Side-chain changes in a nanobody designed against ThiS

The target is the sulfur carrier protein ThiS: MTITVLVNGERRALEDPVELGALVARFTSAPSGVAAALNETVVPRSRWAATRLAEGDRVEILTAVQGG

The starting nanobody, numbered sequentially along its chain, is: QVQLQESGGGLVQAGESLRLSCAASGGISSIKIMGWFRQAPGKEREFVASIYLRIGYTYAMDFVKGRFTISRDNSKNTLYLQMNSLKPEDTAVYYCAAGNTTILDLSPSEVDYWGQGTQVTVSS

Here is the predicted structure of the unmutated complex.
Amino acid sequence: MTITVLVNGERRALEDPVELGALVARFTSAPSGVAAALNETVVPRSRWAATRLAEGDRVEILTAVQGG
Amino acid sequence: QVQLQESGGGLVQAGESLRLSCAASGGISSIKIMGWFRQAPGKEREFVASIYLRIGYTYAMDFVKGRFTISRDNSKNTLYLQMNSLKPEDTAVYYCAAGNTTILDLSPSEVDYWGQGTQVTVSS
Repeated sequence: MTITVLVNGERRALEDPVELGALVARFTSAPSGVAAALNETVVPRSRWAATRLAEGDRVEILTAVQGG
Repeated sequence: QVQLQESGGGLVQAGESLRLSCAASGGISSIKIMGWFRQAPGKEREFVASIYLRIGYTYAMDFVKGRFTISRDNSKNTLYLQMNSLKPEDTAVYYCAAGNTTILDLSPSEVDYWGQGTQVTVSS
């Protein structure tokens, strides 16, 4: 089963079930300097593995090159 | 296309505060991020802080962390930089910047639109 979410404004098809942490890992391998938001709410890194995505969700993945 | 107009600069004493404003107009739907850079005499233009517009997520460099706060007024397409506890080292021309990127610590190459700058001078 697939779901469609927006990642940084672009449609992405994902195999359900999928957690935010798995999506972030597909986007970047950086160990720090990454922020993620689900439906306009920032999700702390400690919650990424427990945050399941659903059809129509909007995800923003933001990075800092220098870290911080 | 997009025009950025800064205001709020001036001369202040060390320890005082200033609030800079940047009014954005034109095709603002094409920008994802706004921010502030500064350029001290004889130095390169350096990134200060940014806000990712869709969600209001802010990022600031360590050298201003805790002293400067970036924010915005969505209803007026206006970006702010509240600068507290100003030091002589903060003396610079401050530039408003806008771009179409998800990288929070902007480099100049990621900026699509620049303001003309506003002078901030902090005397000891």

All structures and binding outcomes here are computed predictions, not measurements.

Step 1. With I55M/D105G, computed binding goes down sharply from the starting design, which remains the incumbent. Binder D105, in CDR3, lies against target A64, V65 and Q66 and hydrogen-bonds to the V65 and Q66 backbone, whereas glycine only grazes this segment. In CDR2, methionine at 55 trades target E40 for A37 and E60. The lost hydrogen bonds are a plausible cause, although neither change is isolated.

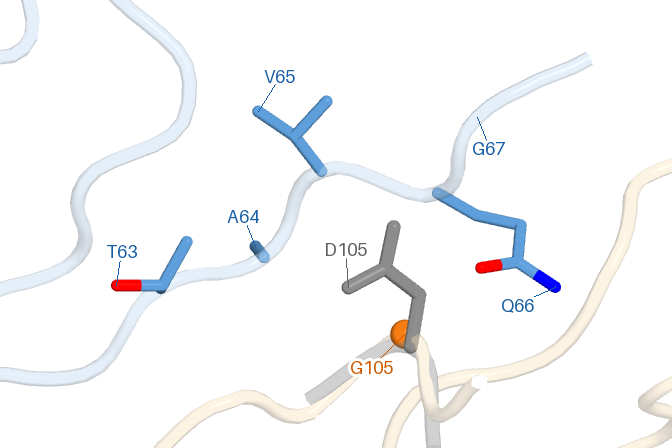
Binder D105G, with the old side chain in gray, the new residue in orange and target T63 through G67 in blue. In every panel, a dashed line is a polar contact in that particular model; the description keeps to bonds found in a majority of the models.

Step 2. Y57W/I103E underperforms the incumbent in silico by a wide margin. Binder Y57 covers a hydrophobic patch formed by target A35, V42 and L62, and binder I103 meets target V65. The variant cannot be placed reliably, so its contacts are unknown. A larger ring may fit poorly, or a charge may be unwelcome beside valine.

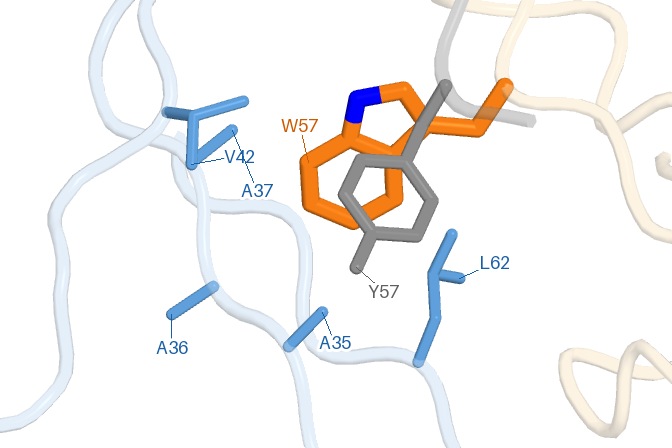
Binder Y57W beside target A35, A36, A37, V42 and L62.

Step 3. I103V is predicted to be harmless but no real improvement, and is not kept. Valine preserves the contact with target V65, and binder framework residue D62 gains one with target G68. Isoleucine's extra carbon appears dispensable here.

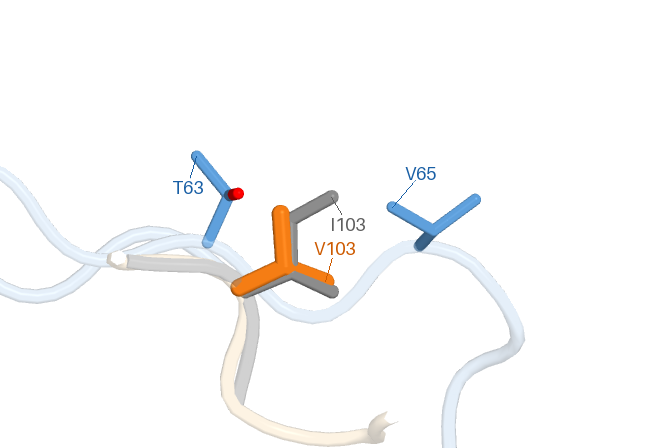
Binder I103V with target T63 and V65.

Step 4. With I55V, predicted affinity rises, and the variant becomes the incumbent. Isoleucine contacts target E40, while valine reaches both A37 and E40, and neighboring binder R54 now meets E40 too. The smaller branched side chain may let CDR2 settle closer to the target.

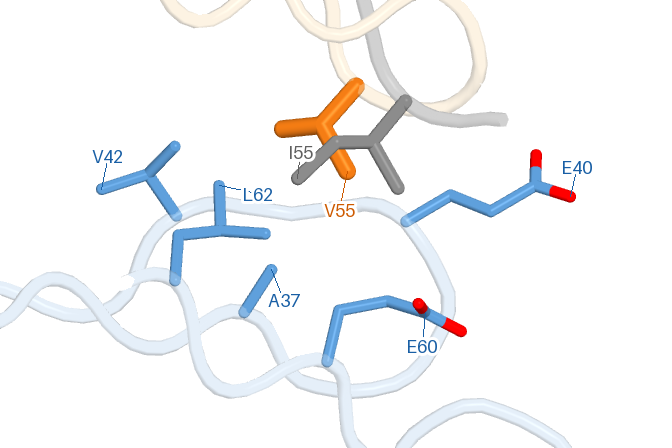
Binder I55V among target A37, E40, V42, E60 and L62.

Step 5. R54M/T102Y outperforms the incumbent in silico, and both changes are carried forward. Methionine gives up arginine's salt bridge to target E60 but stays against E40 and E60. Tyrosine retains threonine's contacts with target N8 and L62 and its main-chain hydrogen bond to T63, and adds a hydrogen bond to the N8 backbone. Binder V55 also reaches target V42. Either change could supply the gain, but the salt bridge seems unnecessary in this combination.

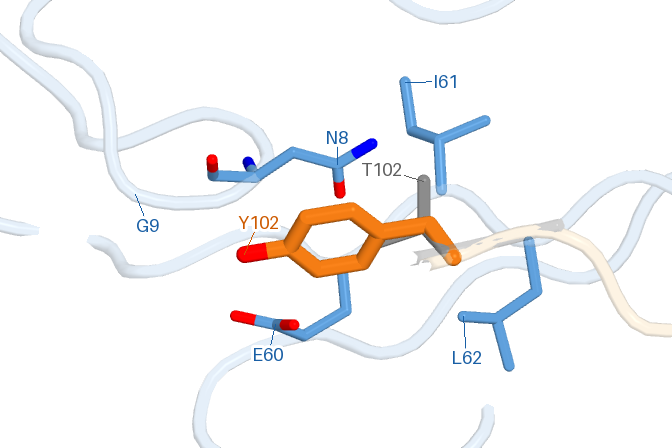
Binder T102Y near target N8, G9, E60, I61 and L62.

Step 6. Y52F/M54L is predicted to be helpful and gives the new incumbent. Phenylalanine lacks the hydroxyl that bonded to target E60, yet its ring still rests on E60 and L62. Leucine keeps methionine's contacts with target E40 and E60, and binder Y102 now touches E60 as well. One reading is that these glutamates serve well as packing surfaces, since polar bonds to a carboxylate must compete with water.

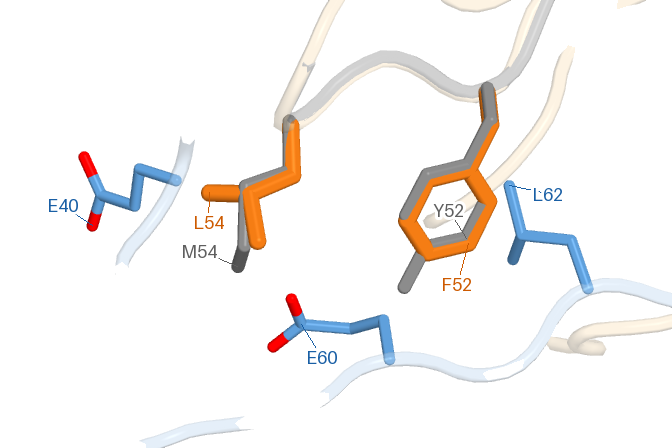
Binder Y52F/M54L with target E40, E60 and L62.

Step 7. I103M/L104V makes predicted affinity fall steeply and is discarded. Methionine still meets target V65. Valine at 104 keeps leucine's contact with target L62 and the main-chain bond to T63, but no longer nestles against T63. Binder D105 also loses a hydrogen bond that it makes to the target G67 backbone in the incumbent. A shorter side chain at 104 may seat CDR3 less well, though methionine could contribute.

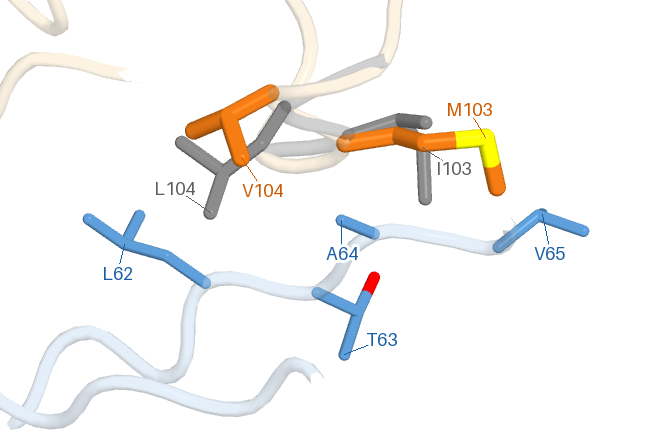
Binder I103M/L104V along target L62 through V65.

Step 8. D105Y underperforms in silico, and the incumbent stands. Aspartate hydrogen-bonds to the backbone of target V65, Q66 and G67, whereas tyrosine leaves only a main-chain bond to A64. Binder Y59 loses its hydrogen bond to the target G68 backbone, and binder M61 its contact with G68. A compact carboxylate, well suited to accepting bonds from backbone amides, probably helps hold the target's C-terminal tail in place.

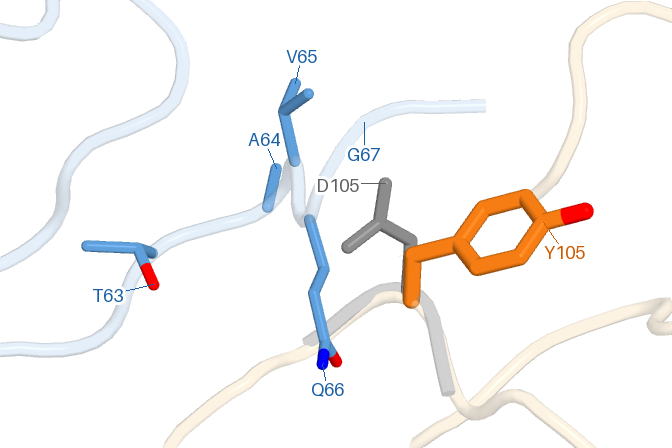
Binder D105Y beside target T63 through G67.

Step 9. L104S is predicted to be very harmful and is dropped. Leucine sits against target L62 and T63 while its backbone bonds to T63, and the serine variant yields no dependable binding geometry. Serine could in principle make the same backbone bond, so the loss points to leucine's hydrophobic bulk.

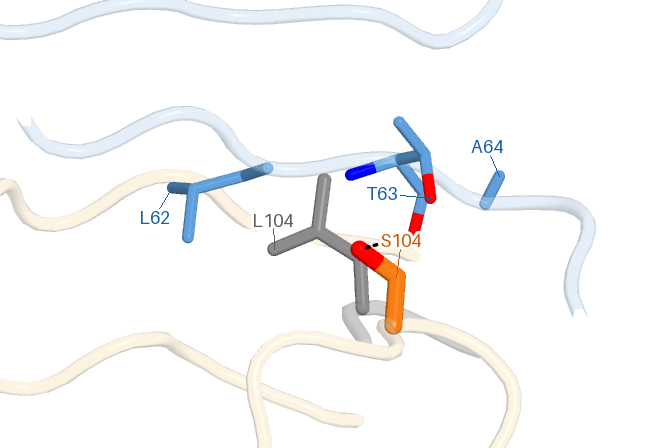
Binder L104S with target L62, T63 and A64.

Step 10. With V55H, computed binding goes down markedly, so valine stays. Histidine touches the same target residues, A37, E40 and V42, while binder M61 loses target G68. These contacts do not readily explain so large a drop. A bulkier, polar ring may suit the site less well than a small aliphatic group.

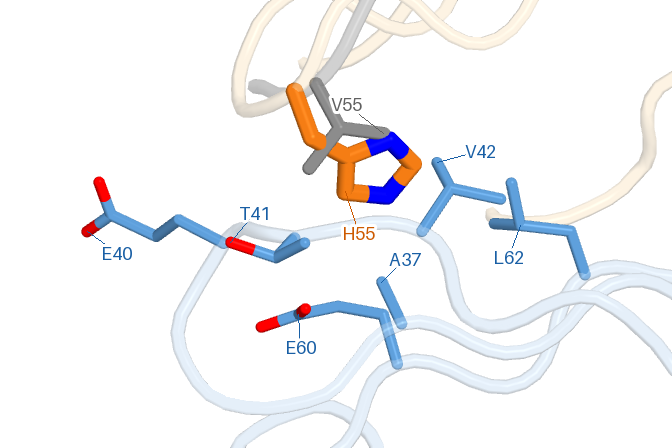
Binder V55H among target A37, E40, T41, V42, E60 and L62.

Step 11. Y57M/Y102V greatly underperforms the incumbent in silico and is set aside. The changes remove the ring lying over target A35, V42 and L62, along with the ring that meets target N8, E60 and L62 and its hydroxyl bond to N8. The modeled complex is too uncertain to show what replaces them.

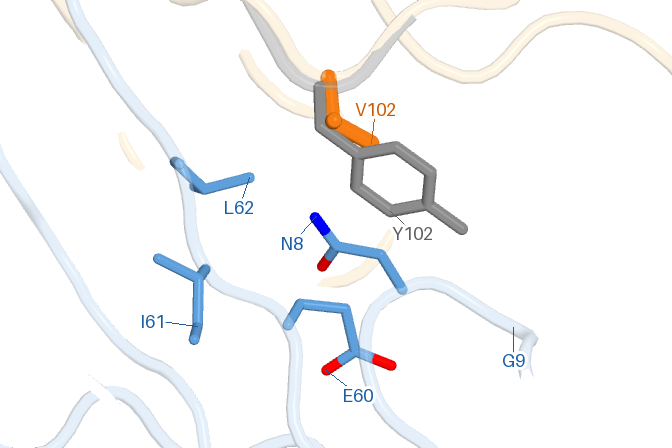
Binder Y102V, overlaid on the incumbent's pose, with target N8, G9, E60, I61 and L62.

Step 12. Under Y57E/D105H, predicted affinity falls far below that of the incumbent, which is retained. Glutamate keeps target A35 and L62 but loses V42, and brings charge to a nonpolar patch. Histidine, like tyrosine in step 8, exchanges aspartate's hydrogen bonds for a main-chain bond to target A64. Binder Y59 and M61 again lose their links to target G68, and a new contact between binder I103 and target Q66 evidently does not compensate.

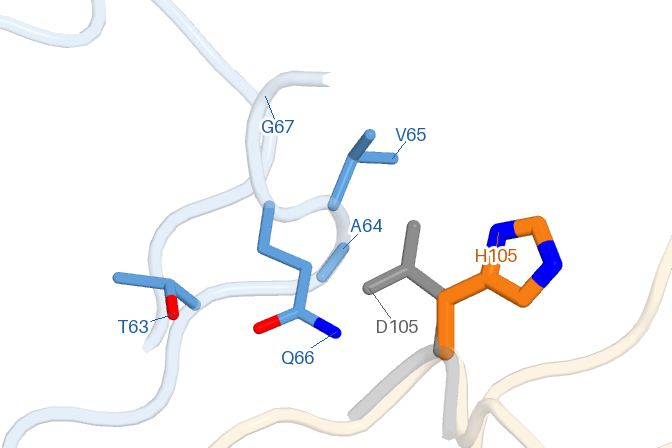
Binder D105H beside target T63 through G67.

Step 13. L54N/Y59H is predicted to be harmful and is not adopted. Asparagine keeps the contacts with target E40 and E60 and adds a hydrogen bond to E60. Histidine stays against target A64 but lacks tyrosine's bond to G68. Binder M61 also loses target G68, and binder D105 its bond to target G67. A looser hold on the tail may outweigh the new bond, or asparagine may itself be unfavorable.

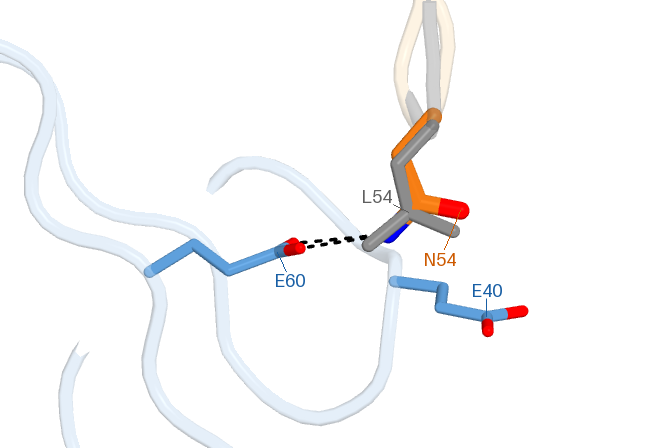
Binder L54N with target E40 and E60.

Step 14. Y59K sends computed binding down sharply, leaving the incumbent in place. Tyrosine lies on target A64 and bonds to the G68 backbone, but no trustworthy arrangement emerges for lysine. A flexible, charged chain is presumably a poor substitute for a rigid ring that spans these residues.

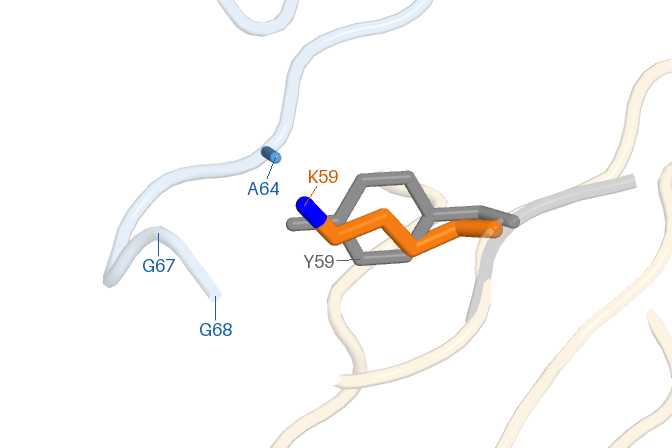
Binder Y59K, overlaid on the incumbent's pose, with target A64, G67 and G68.

Step 15. F52H underperforms heavily in silico and is rejected. Phenylalanine contacts target E60 and L62, while the histidine variant's placement is uncertain. Both tyrosine and phenylalanine are accommodated here, which suggests that histidine is too small or too polar to cover target L62.

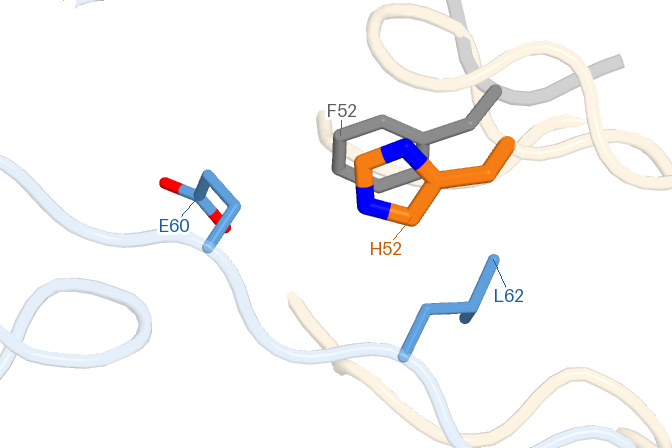
Binder F52H with target E60 and L62.

Step 16. With Y59F/Y102F, predicted affinity falls steeply, and both tyrosines stay. Binder F59 touches target A64 and G68, and binder F102 keeps target N8, E60 and L62 and the main-chain bond to T63. The hydroxyl bonds to the target G68 and N8 backbone disappear, as does binder M61's contact with G68. With the rings still in place, at least one hydroxyl appears important, though the pair does not reveal which.

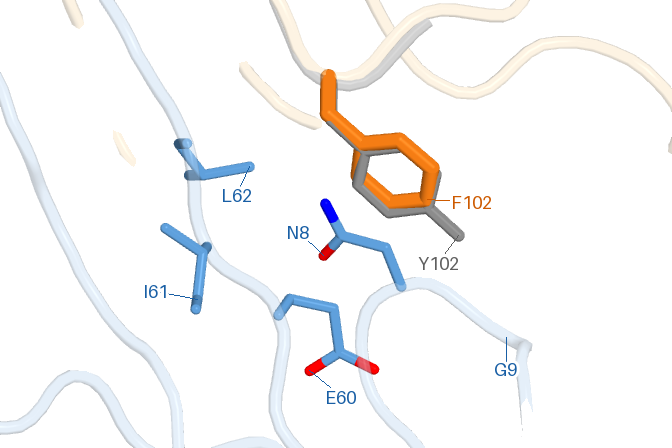
Binder Y102F near target N8, G9, E60, I61 and L62.

Step 17. F52D/L54F is predicted to be strongly harmful and is not kept. In the incumbent these positions cover target E40, E60 and L62, but the variant gives no reliable model of the interface. Aspartate could repel target E60 and leave L62 exposed, and the effect of phenylalanine at 54 cannot be separated.

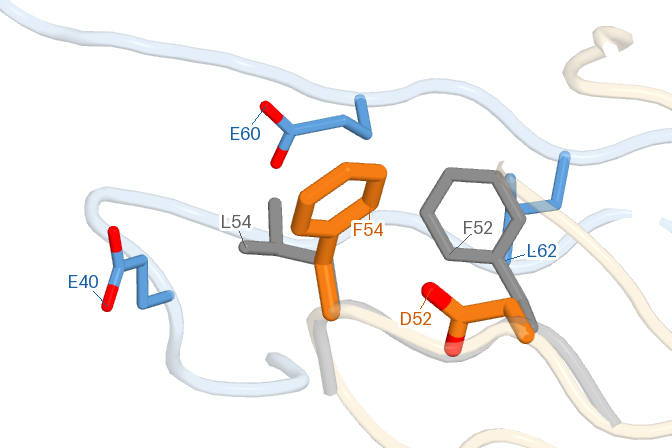
Binder F52D/L54F, overlaid on the incumbent's pose, with target E40, E60 and L62.

Step 18. With Y57M/Y102Q, computed binding goes down by a large margin, and the incumbent holds. Methionine reaches target A35, V42 and L62, as tyrosine does. Glutamine keeps target N8, L62 and the main-chain bond to T63, but swaps the N8 hydrogen bond and the E60 packing for a hydrogen bond to E60. Flexible chains may meet the same residues without matching the broad surface of a ring.

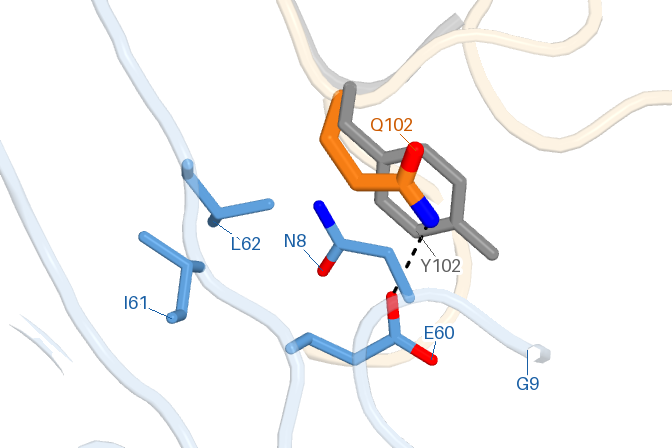
Binder Y102Q near target N8, G9, E60, I61 and L62.

The best design overall is the incumbent from step 6, carrying Y52F/R54L/I55V/T102Y. It far outperforms the starting nanobody in silico, and its interface is modeled with confidence.

Its sequence is: QVQLQESGGGLVQAGESLRLSCAASGGISSIKIMGWFRQAPGKEREFVASIFLLVGYTYAMDFVKGRFTISRDNSKNTLYLQMNSLKPEDTAVYYCAAGNTYILDLSPSEVDYWGQGTQVTVSS

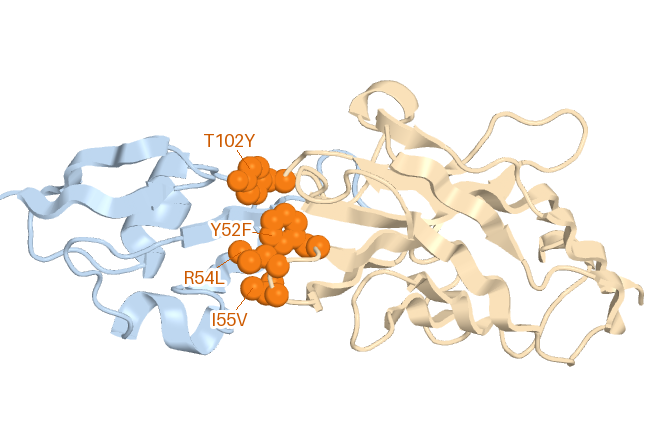
The whole final complex, with ThiS in pale blue, the nanobody in pale orange and the side chains that differ from the start as orange spheres.

Against ThiS, the predictions favor a largely hydrophobic CDR2. Binder F52 and Y57 supply aromatic rings around target L62, L54 lies against target E40 and E60, and the small V55 fits by target A37 and V42. In CDR3, binder Y102 and L104 pair with the target T63 backbone, with tyrosine also bonding to target N8 and leucine providing nonpolar bulk. Binder position 103 accepts isoleucine or valine. The target's tail is best held through its backbone, by the carboxylate of binder D105 and the hydroxyl of binder Y59.

The predictions disfavor histidine at binder 52 or 55, lysine at 59, serine at 104 and tyrosine at 105. Paired changes also argue, less directly, against replacing Y57 or Y102, removing the hydroxyls at 59 and 102 together, or giving up nonpolar contact for a hydrogen bond to target E60. Of the retained changes only I55V is tested alone, so the others are favored as combinations.